The target was a bacterial DUF3109 family protein.

Target sequence: MKKFIIDDRIFTVKFSCDVNKCKGACCTLKGAGGAPLLEEEVKIVKRNIEKAKKYLTDEHISALNEYGFYEKSNTDYTLNSVNDKECVFAYYENGIANCSFQKAFLEGESDFIKPVSCHLFPVRIHGLKRNIMKYESIYECEDALDKGIMENTTIFEFAKEALIREYGSKLYIELKNKYLNNY

Starting nanobody, numbered sequentially along the chain: QVQLVETGGGLVQAGGSLRLSCAASGNLGFVLETGWYRQAPGKQRELVAAISGLGRIEYADSVQGRFTISRDNAKNAVYLQMNSLTPEDTAVYFCNAMALPRTPSLPSTDYWGQGTQVTVSS

Here is the predicted structure of the unmutated complex.
């Protein structure tokens, strides 16, 4: 059984994405680092990259050709960004940033949903053994806090599908019973 | 609306075997996980076994080594082989599937069957 060190805020903070207000900010985070990428996902991204390119602008395709899609720093893999802003795989539709892998998935062209770190967000997994689960609070998602309160949805519940995708229902149910029953 | 239908329940003596089947009435979309749950009288529903879309399998500790989950993608069906049954396995068994929509306006869907009774006599 995988053992986690878990940020209590995952079970106590109300959160639900409001993409109409944040405009896909999780795909456009500023700064030097992009979203985490699992080492095993490098091959998966390579197999699906042409499907994602269908939705990308020429600028993003040029960035992919010149710099690739990830950087490695020590043991960490991170997705590249364009202009220190949006993920190299992001595109805009009606002013909202979207993941090109997710678009290909929704269109039935791919079974790759999106990088797992992007699916788990705002849950982040840390540690060399990937056993530390934290809430990543960003100001661009503050409207998600209001929507989470309105829907009475915790971060844990919001991330249910991503947690089941990565860890399975057995772990999800065990965490739910251990932590949500205490609150 | 897609429905899940369980078959294969019934009465069996302790030490016996049963095979449960679950079939979907239509296309579920992208299935993250399919599984079996059970609920004994007066108890909470509990996970028995699950199989992910990528083939990861998990069992409750109480059934590990006795039960086997499998999937037939061509028939869109999931099975639970239950061996070495004991009276503690008596419950209504439910099929479950978690699916992601390929339509952005639709929520994720948690499909449940109506349940099939398994009774293990001593």
């Amino acid at each position: 059984m995988k053992k986690f060190i878990i940020d209590d805020r995952i079970f106590t903070v109300k959160f639900s994405c409001d993409v109409n207000k944040c405009k896909g900010a999780c795909c456009t985070l500023k700064g030097a680092g992009g979203a985490p990428l699992l080492e095993e996902e490098v091959k998966i991204v390579k197999r699906n990259i042409e499907k994602a390119k269908k939705y990308l602008t020429d600028e993003h395709i040029s960035a992919l050709n010149e710099y690739g899609f990830y950087e490695k720093s020590n043991t960490d893999y991170t997705l590249n960004s364009v202009n220190d802003k949006e993920c190299v795989f992001a595109y805009y539709e009606n002013g909202i940033a979207n993941c090109s892998f997710q678009k290909a998935f929704l269109e039935g062209e791919s079974d790759f949903i999106k990088p797992v770190s992007c699916h788990l967000f705002p849950v982040r997994i840390h540690g060399l053994k990937r056993n530390i689960m934290k809430y990543e609070s960003i100001y661009e998602c503050e409207d998600a806090l209001d929507k989470g309160i309105m829907e009475n949805t915790t971060i844990f519940e919001f991330a249910k599908e991503a947690l089941i995708r990565e860890y399975g229902s057995k772990l999800y149910i065990e965490l739910k019973n251990k932590y949500l029953n205490n609150y | 609306q897609v429905q899940l239908v369980e078959t294969g329940g019934g009465l069996v003596q302790a030490g016996g075997s049963l095979r449960l089947s679950c079939a979907a009435s239509g296309n579920l979309g992208f299935v993250l996980e399919t599984g079996w749950y059970r609920q004994a009288p007066g108890k909470q529903r509990e996970l028995v076994a699950a199989i992910s879309g990528l083939g990861r399998i998990e069992y409750a500790d109480s059934v590990q080594g006795r039960f086997t989950i499998s999937r037939d993608n061509a028939k869109n069906a999931v099975y639970l082989q239950m061996n070495s049954l004991t009276p503690e396995d008596t419950a209504v068994y439910f099929c479950n599937a978690m699916a992601l929509p390929r339509t952005p306006s639709l929520p994720s869907t948690d499909y449940w069957g109506q349940g099939t009774q398994v009774t293990v006599s001593s």

All the structures here were computed, and every effect on binding was judged from those predicted complexes rather than measured.

The first design made the change R102N in the binder's CDR3, a large predicted loss. The arginine had formed a salt bridge with target D111, hydrogen-bonded to the backbone of F105 and S110, and lain against the target's F105, L106 and G108. Asparagine is short and uncharged, so it probably could not span that site, though the variant could not be docked reliably. The starting nanobody remained the template, the best design so far and the base for each new change.

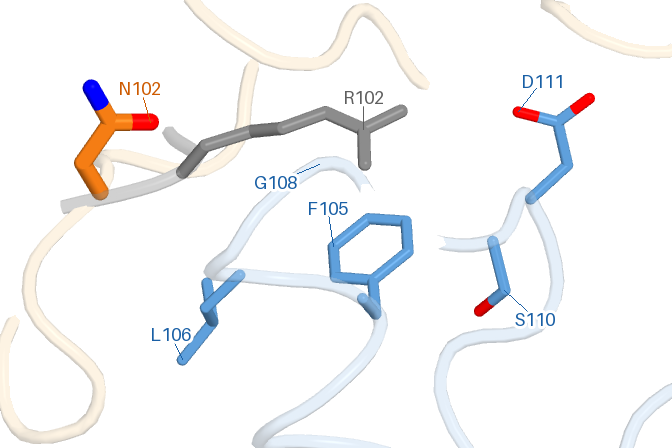
R102N beside target F105, L106, G108, S110 and D111, with the old side chain gray, the new one orange and the target's residues blue. Only one of the repeated predictions is pictured each time, with dashes for its possible hydrogen bonds; the discussion ignores those that don't recur across predictions.

R102M was also expected to hurt badly. Methionine keeps much of arginine's length, but has no charge for target D111 and no hydrogen-bond donors for the nearby backbone. The model found no convincing placement, and length alone seemed insufficient.

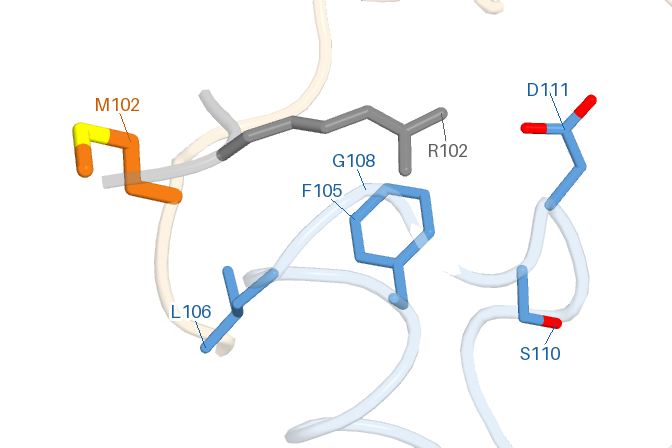
R102M laid onto the earlier design's pose, near target F105, S110 and D111.

The pair F30N/L100Y left predicted binding about the same. In CDR1, F30 had rested against target F105, D111 and I113; asparagine kept only F105, adding a hydrogen bond to its backbone. In CDR3, L100 had touched target F105, I113 and E161, and tyrosine let go of E161. Elsewhere, binder E58 gained backbone hydrogen bonds to target S169 and K170, while R102 lost its hold on the target's F105 and L106. These shifts may have cancelled out, and the template was kept.

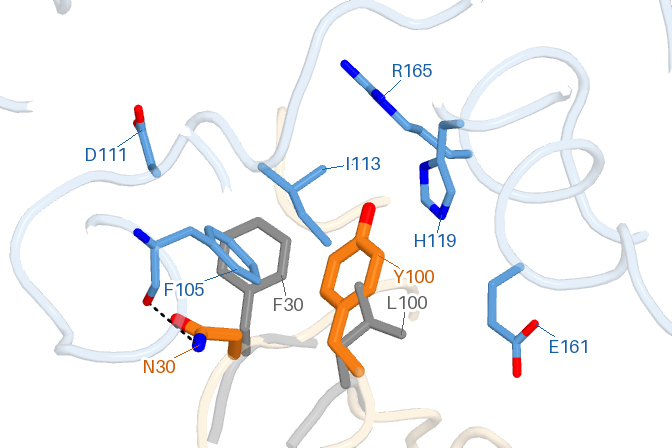
F30N/L100Y with target F105, D111, I113, H119, E161 and R165.

With F30R/R102K came a steep predicted loss. This put a charge where a ring had met target F105 and I113, and shortened the side chain that had reached D111. The resulting complex was too uncertain to read, and neither change could be blamed individually.

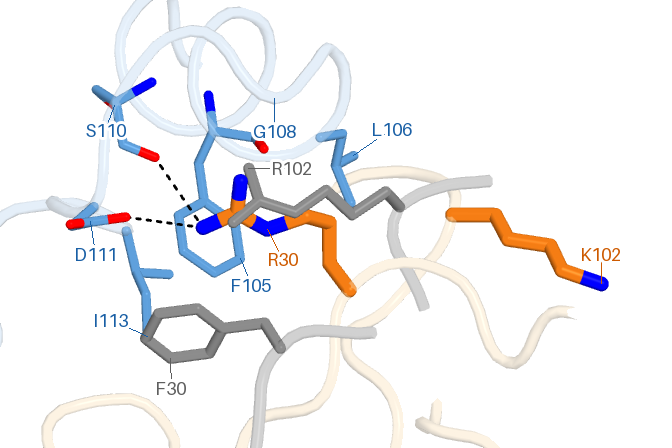
F30R/R102K near target F105, S110, D111 and I113.

F30W/E58K was expected to hurt severely. Tryptophan enlarged the ring beside target F105, while in CDR2 a lysine replaced the glutamate that had lain against target K170. Crowding or repulsion between like charges could have been responsible, but there was no trustworthy pose to decide between them.

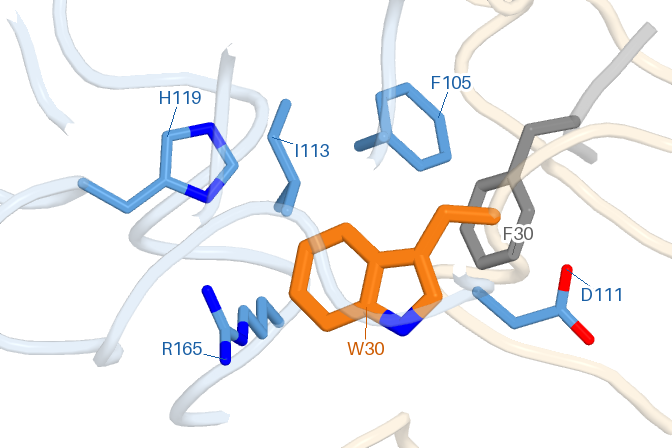
F30W, from the F30W/E58K design, with target F105, D111, I113, H119 and R165.

L100Y on its own gave a clear predicted loss. The tyrosine kept target I113 and E161 and made a new hydrogen bond to H119, but left F105. Binder R102 and P104 both lost target L106, and F30 traded D111 for R165. The larger ring appeared to disturb its neighbors. Since it had been tolerated alongside F30N, the smaller residue at 30 may have made room for it.

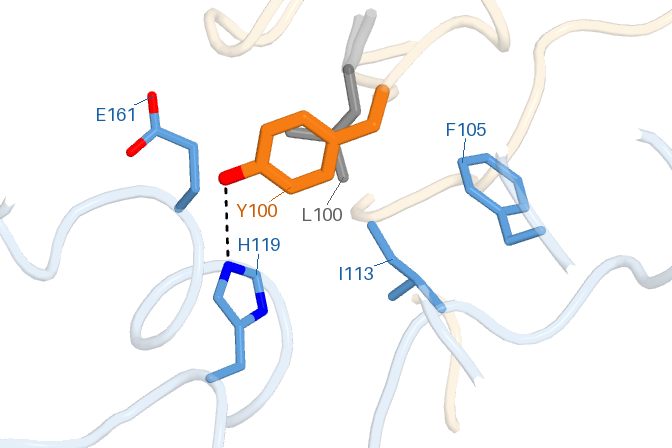
L100Y among target F105, I113, H119 and E161.

In CDR1, L32N was expected to hurt considerably. Leucine had nestled against target E161 and R165, whose side chains offer nonpolar stems beneath their charged tips. Asparagine kept R165 and hydrogen-bonded to the backbone of E161, but binder F30 lost target I113, and R102 lost G108 and S110. The polar bond apparently did not replace the leucine's hydrophobic fit.

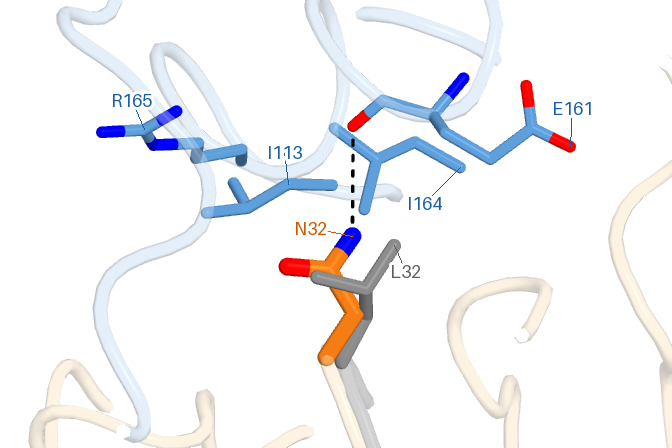
L32N with target I113, E161, I164 and R165.

The design F30N/E33Y brought a large predicted loss. E33, also in CDR1, had touched target I164 and hydrogen-bonded to both the side chain and the backbone of S169. A bulky tyrosine would struggle to copy that arrangement. Still, the model could not place this variant with confidence, and F30 had changed too, so the cause stayed open.

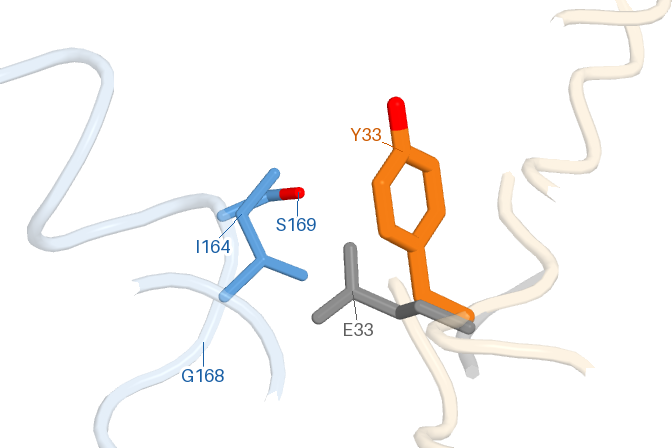
E33Y, from the F30N/E33Y design, laid onto the earlier pose beside target I164, G168 and S169.

E33H was likewise a major predicted loss. Histidine kept target I164 and the bond to the S169 side chain, but not the bond to its backbone. The whole binder shifted: framework Q44 reached target N177, while F30 came away from D111 and I113, and L32 from R165. This suggested that the glutamate's grip on S169 helped set the binder's orientation.

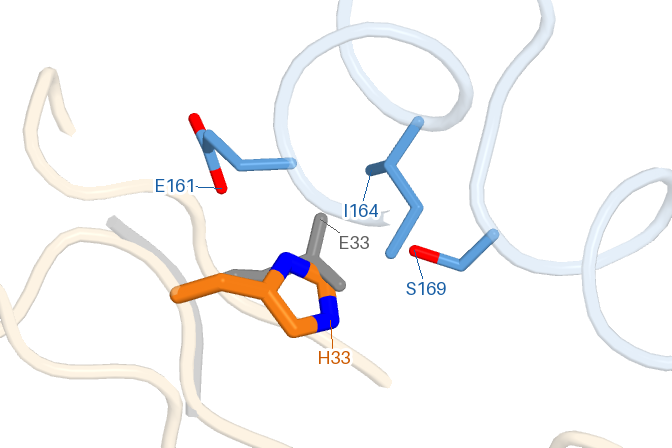
E33H with target E161, I164 and S169, the old binder laid onto the new pose.

Back in CDR3, L100F was expected to hurt a great deal. Phenylalanine touched the same target residues as leucine, F105, I113 and E161, and binder E58 even gained a hydrogen bond to the backbone of K170. The contacts did not explain this result.

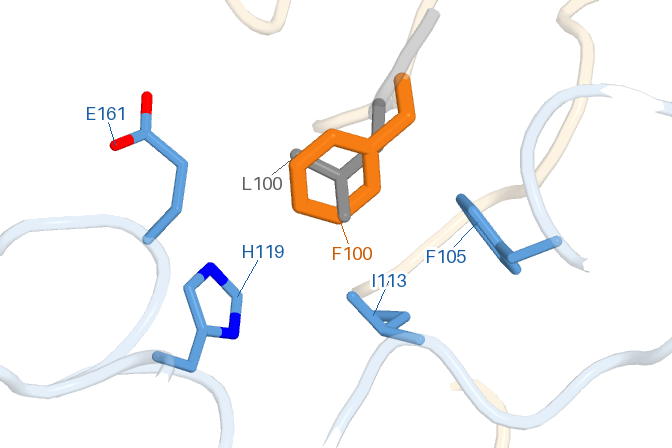
L100F among target F105, I113, H119 and E161.

The single change R102K produced a heavy predicted loss. Lysine preserved the salt bridge with target D111, but gave up the backbone hydrogen bonds to F105 and S110 and the packing around them. Binder P104 also lost target L106. Charge alone was apparently not enough: arginine's broad, flat tip can donate hydrogen bonds in several directions while lying against a surface.

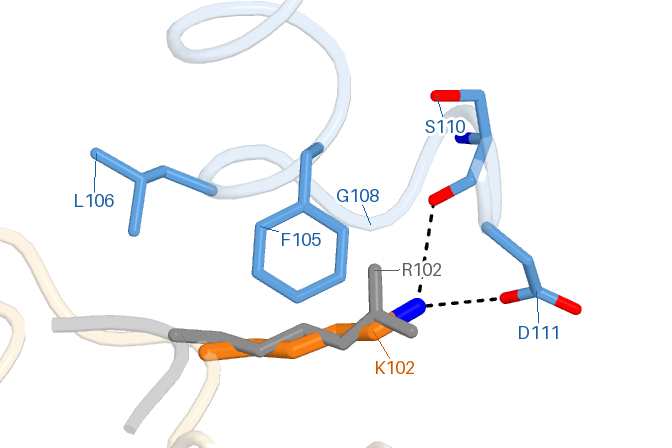
R102K beside target F105, L106, G108, S110 and D111.

F30W, taken alone, was expected to hurt sharply. Tryptophan held on to target F105 but not D111 or I113. Binder L32 lost target R165, and L100 lost I113. The bigger ring probably fitted poorly here, loosening the hydrophobic residues around it.

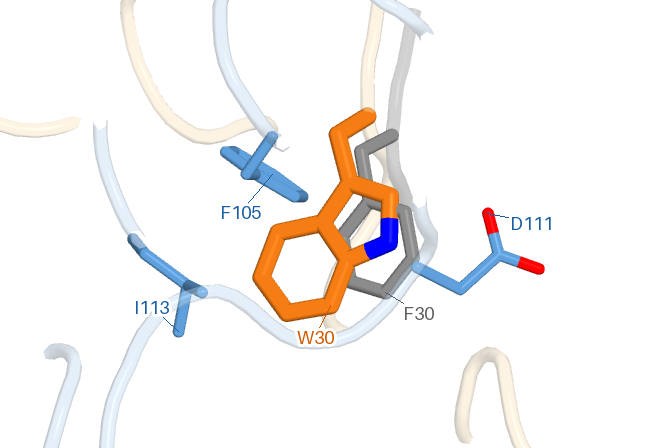
F30W with target F105, D111 and I113.

For L32K/R102L, the predicted loss was again large. The design placed a lysine beside target E161 and R165, and a leucine where arginine had bonded to D111 and the nearby backbone. No dependable complex emerged. Removing the arginine might have been enough, so this said little about lysine at 32.

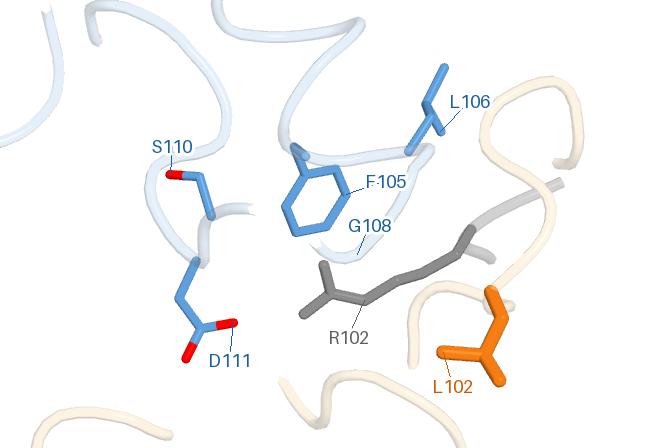
R102L, from the L32K/R102L design, laid onto the earlier pose near target F105, S110 and D111.

R102P was expected to do serious harm. Proline offers neither charge nor hydrogen-bond donors to the site around target D111, and it restricts the loop's backbone. The binder's position was left uncertain, as with most other replacements of this arginine.

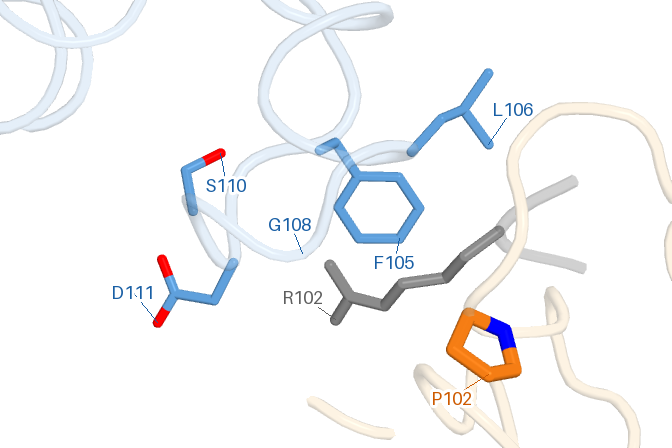
R102P near target F105, L106, G108, S110 and D111.

Further along CDR3, P107T delivered a large predicted gain. The proline had made no consistent contact with the target, and threonine only grazed E161. The new contacts came from next door, where the binder's L106 settled against target Q102 and I113. Removing proline's constraint may have let the loop present that leucine to the surface. This design became the template.

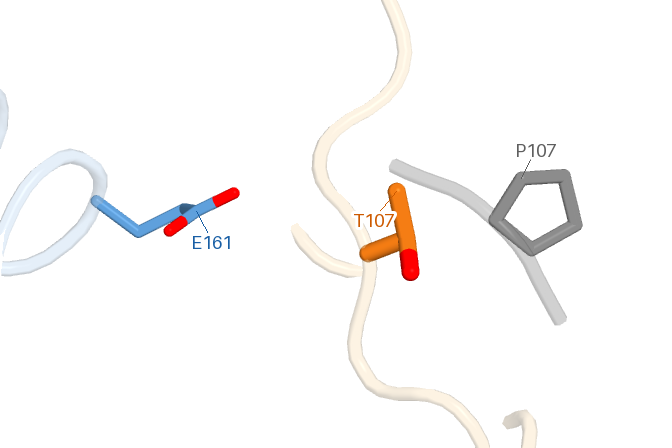
P107T beside target E161, the old binder laid onto the new pose.

On that template, G29E in CDR1 made no appreciable difference to predicted binding. Glycine had just brushed target F105, and glutamate found no lasting partner. The position seemed to sit at the margin of the interface, and the change was not carried forward.

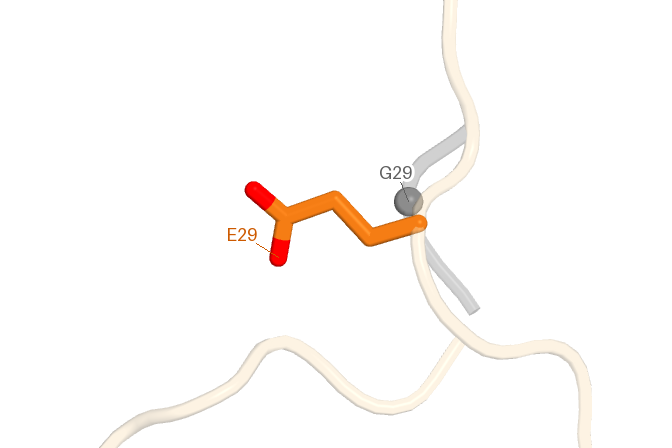
G29E, the old binder laid onto the new pose, with no target residue close enough to be drawn.

Next, G53R/L100F came out as a large predicted loss. In CDR2, G53 had made a backbone-to-backbone hydrogen bond with target R165; arginine lost it and bonded to the backbone of D111 instead. L100 now touched only target E161, and phenylalanine added I113 and H119, while binder F30 gained F112. Losing the backbone bond could have mattered, but L100F had already fared badly alone, so the arginine's share was unclear.

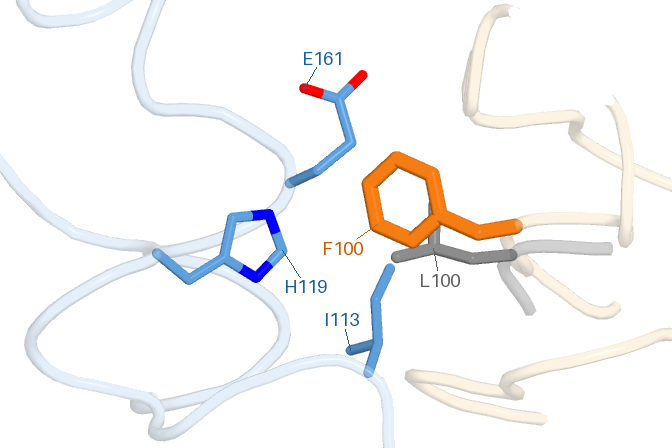
L100F, from the G53R/L100F design, with target I113, H119 and E161.

In CDR2, R56T/E58N was expected to help, and by a clear margin. Threonine kept the arginine's contact with target Y167 and added a hydrogen bond to the backbone of E166. Asparagine gave up the glutamate's salt bridge with K170 but stayed against it, and bonded to the backbone of Y167. Binder L54 gained target L38, while Y59 lost its hydrogen bond to K170. Short polar side chains may have suited this exposed backbone better than long charged ones, though neither change was tested alone. Both were carried forward.

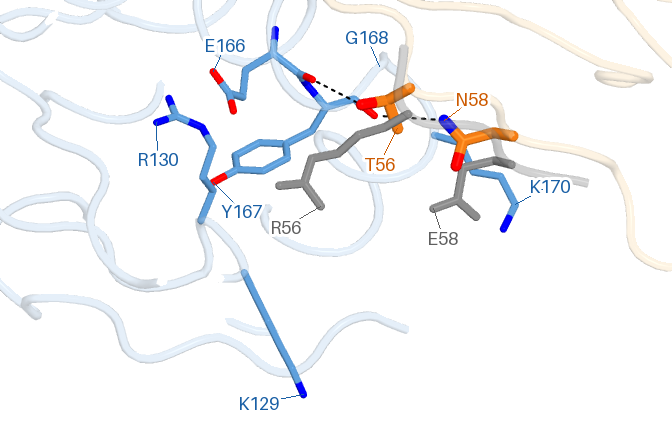
R56T/E58N with target K129, R130, E166, Y167, G168 and K170.

The best design overall was therefore P107T/R56T/E58N, a large predicted gain over the start, with a confidently modelled interface.

Final sequence: QVQLVETGGGLVQAGGSLRLSCAASGNLGFVLETGWYRQAPGKQRELVAAISGLGTINYADSVQGRFTISRDNAKNAVYLQMNSLTPEDTAVYFCNAMALPRTPSLTSTDYWGQGTQVTVSS

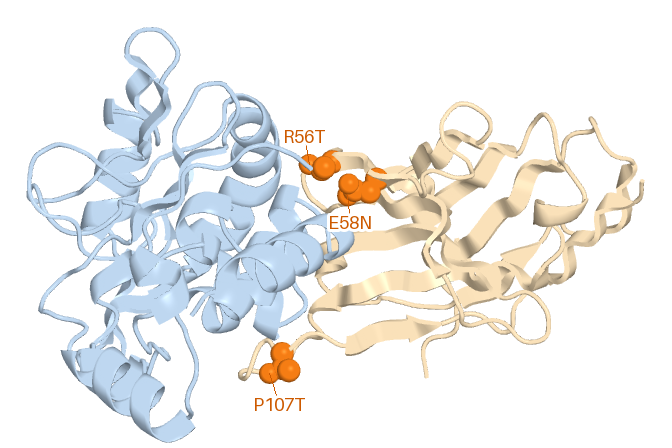
The whole final complex, with the target pale blue, the binder pale orange and the side chains that differ from the start as orange spheres.

So what did this target want from a binder? Around target F105, S110 and D111, the predictions favored arginine at 102, combining charge, backbone hydrogen bonds and packing. Every replacement was a large predicted loss, even lysine.

Across target F105, I113, E161 and R165, they favored moderately sized hydrophobic residues: phenylalanine at 30 and leucines at 32 and 100. Tryptophan at 30, asparagine at 32 and aromatic rings at 100 were each expected to hurt when introduced alone. The binder's L106 extended this surface to target Q102 and I113 once threonine replaced proline at 107.

Along the target's stretch from R165 to K170, the predictions favored hydrogen bonds to the backbone. These came from glutamate at 33, from S52, G53 and L54, and from the short polar pair of threonine at 56 and asparagine at 58.

The things to avoid, by these predictions, were losing R102 or E33, adding bulk to the hydrophobic cluster, and trusting a new hydrogen bond without checking what its neighbors had given up.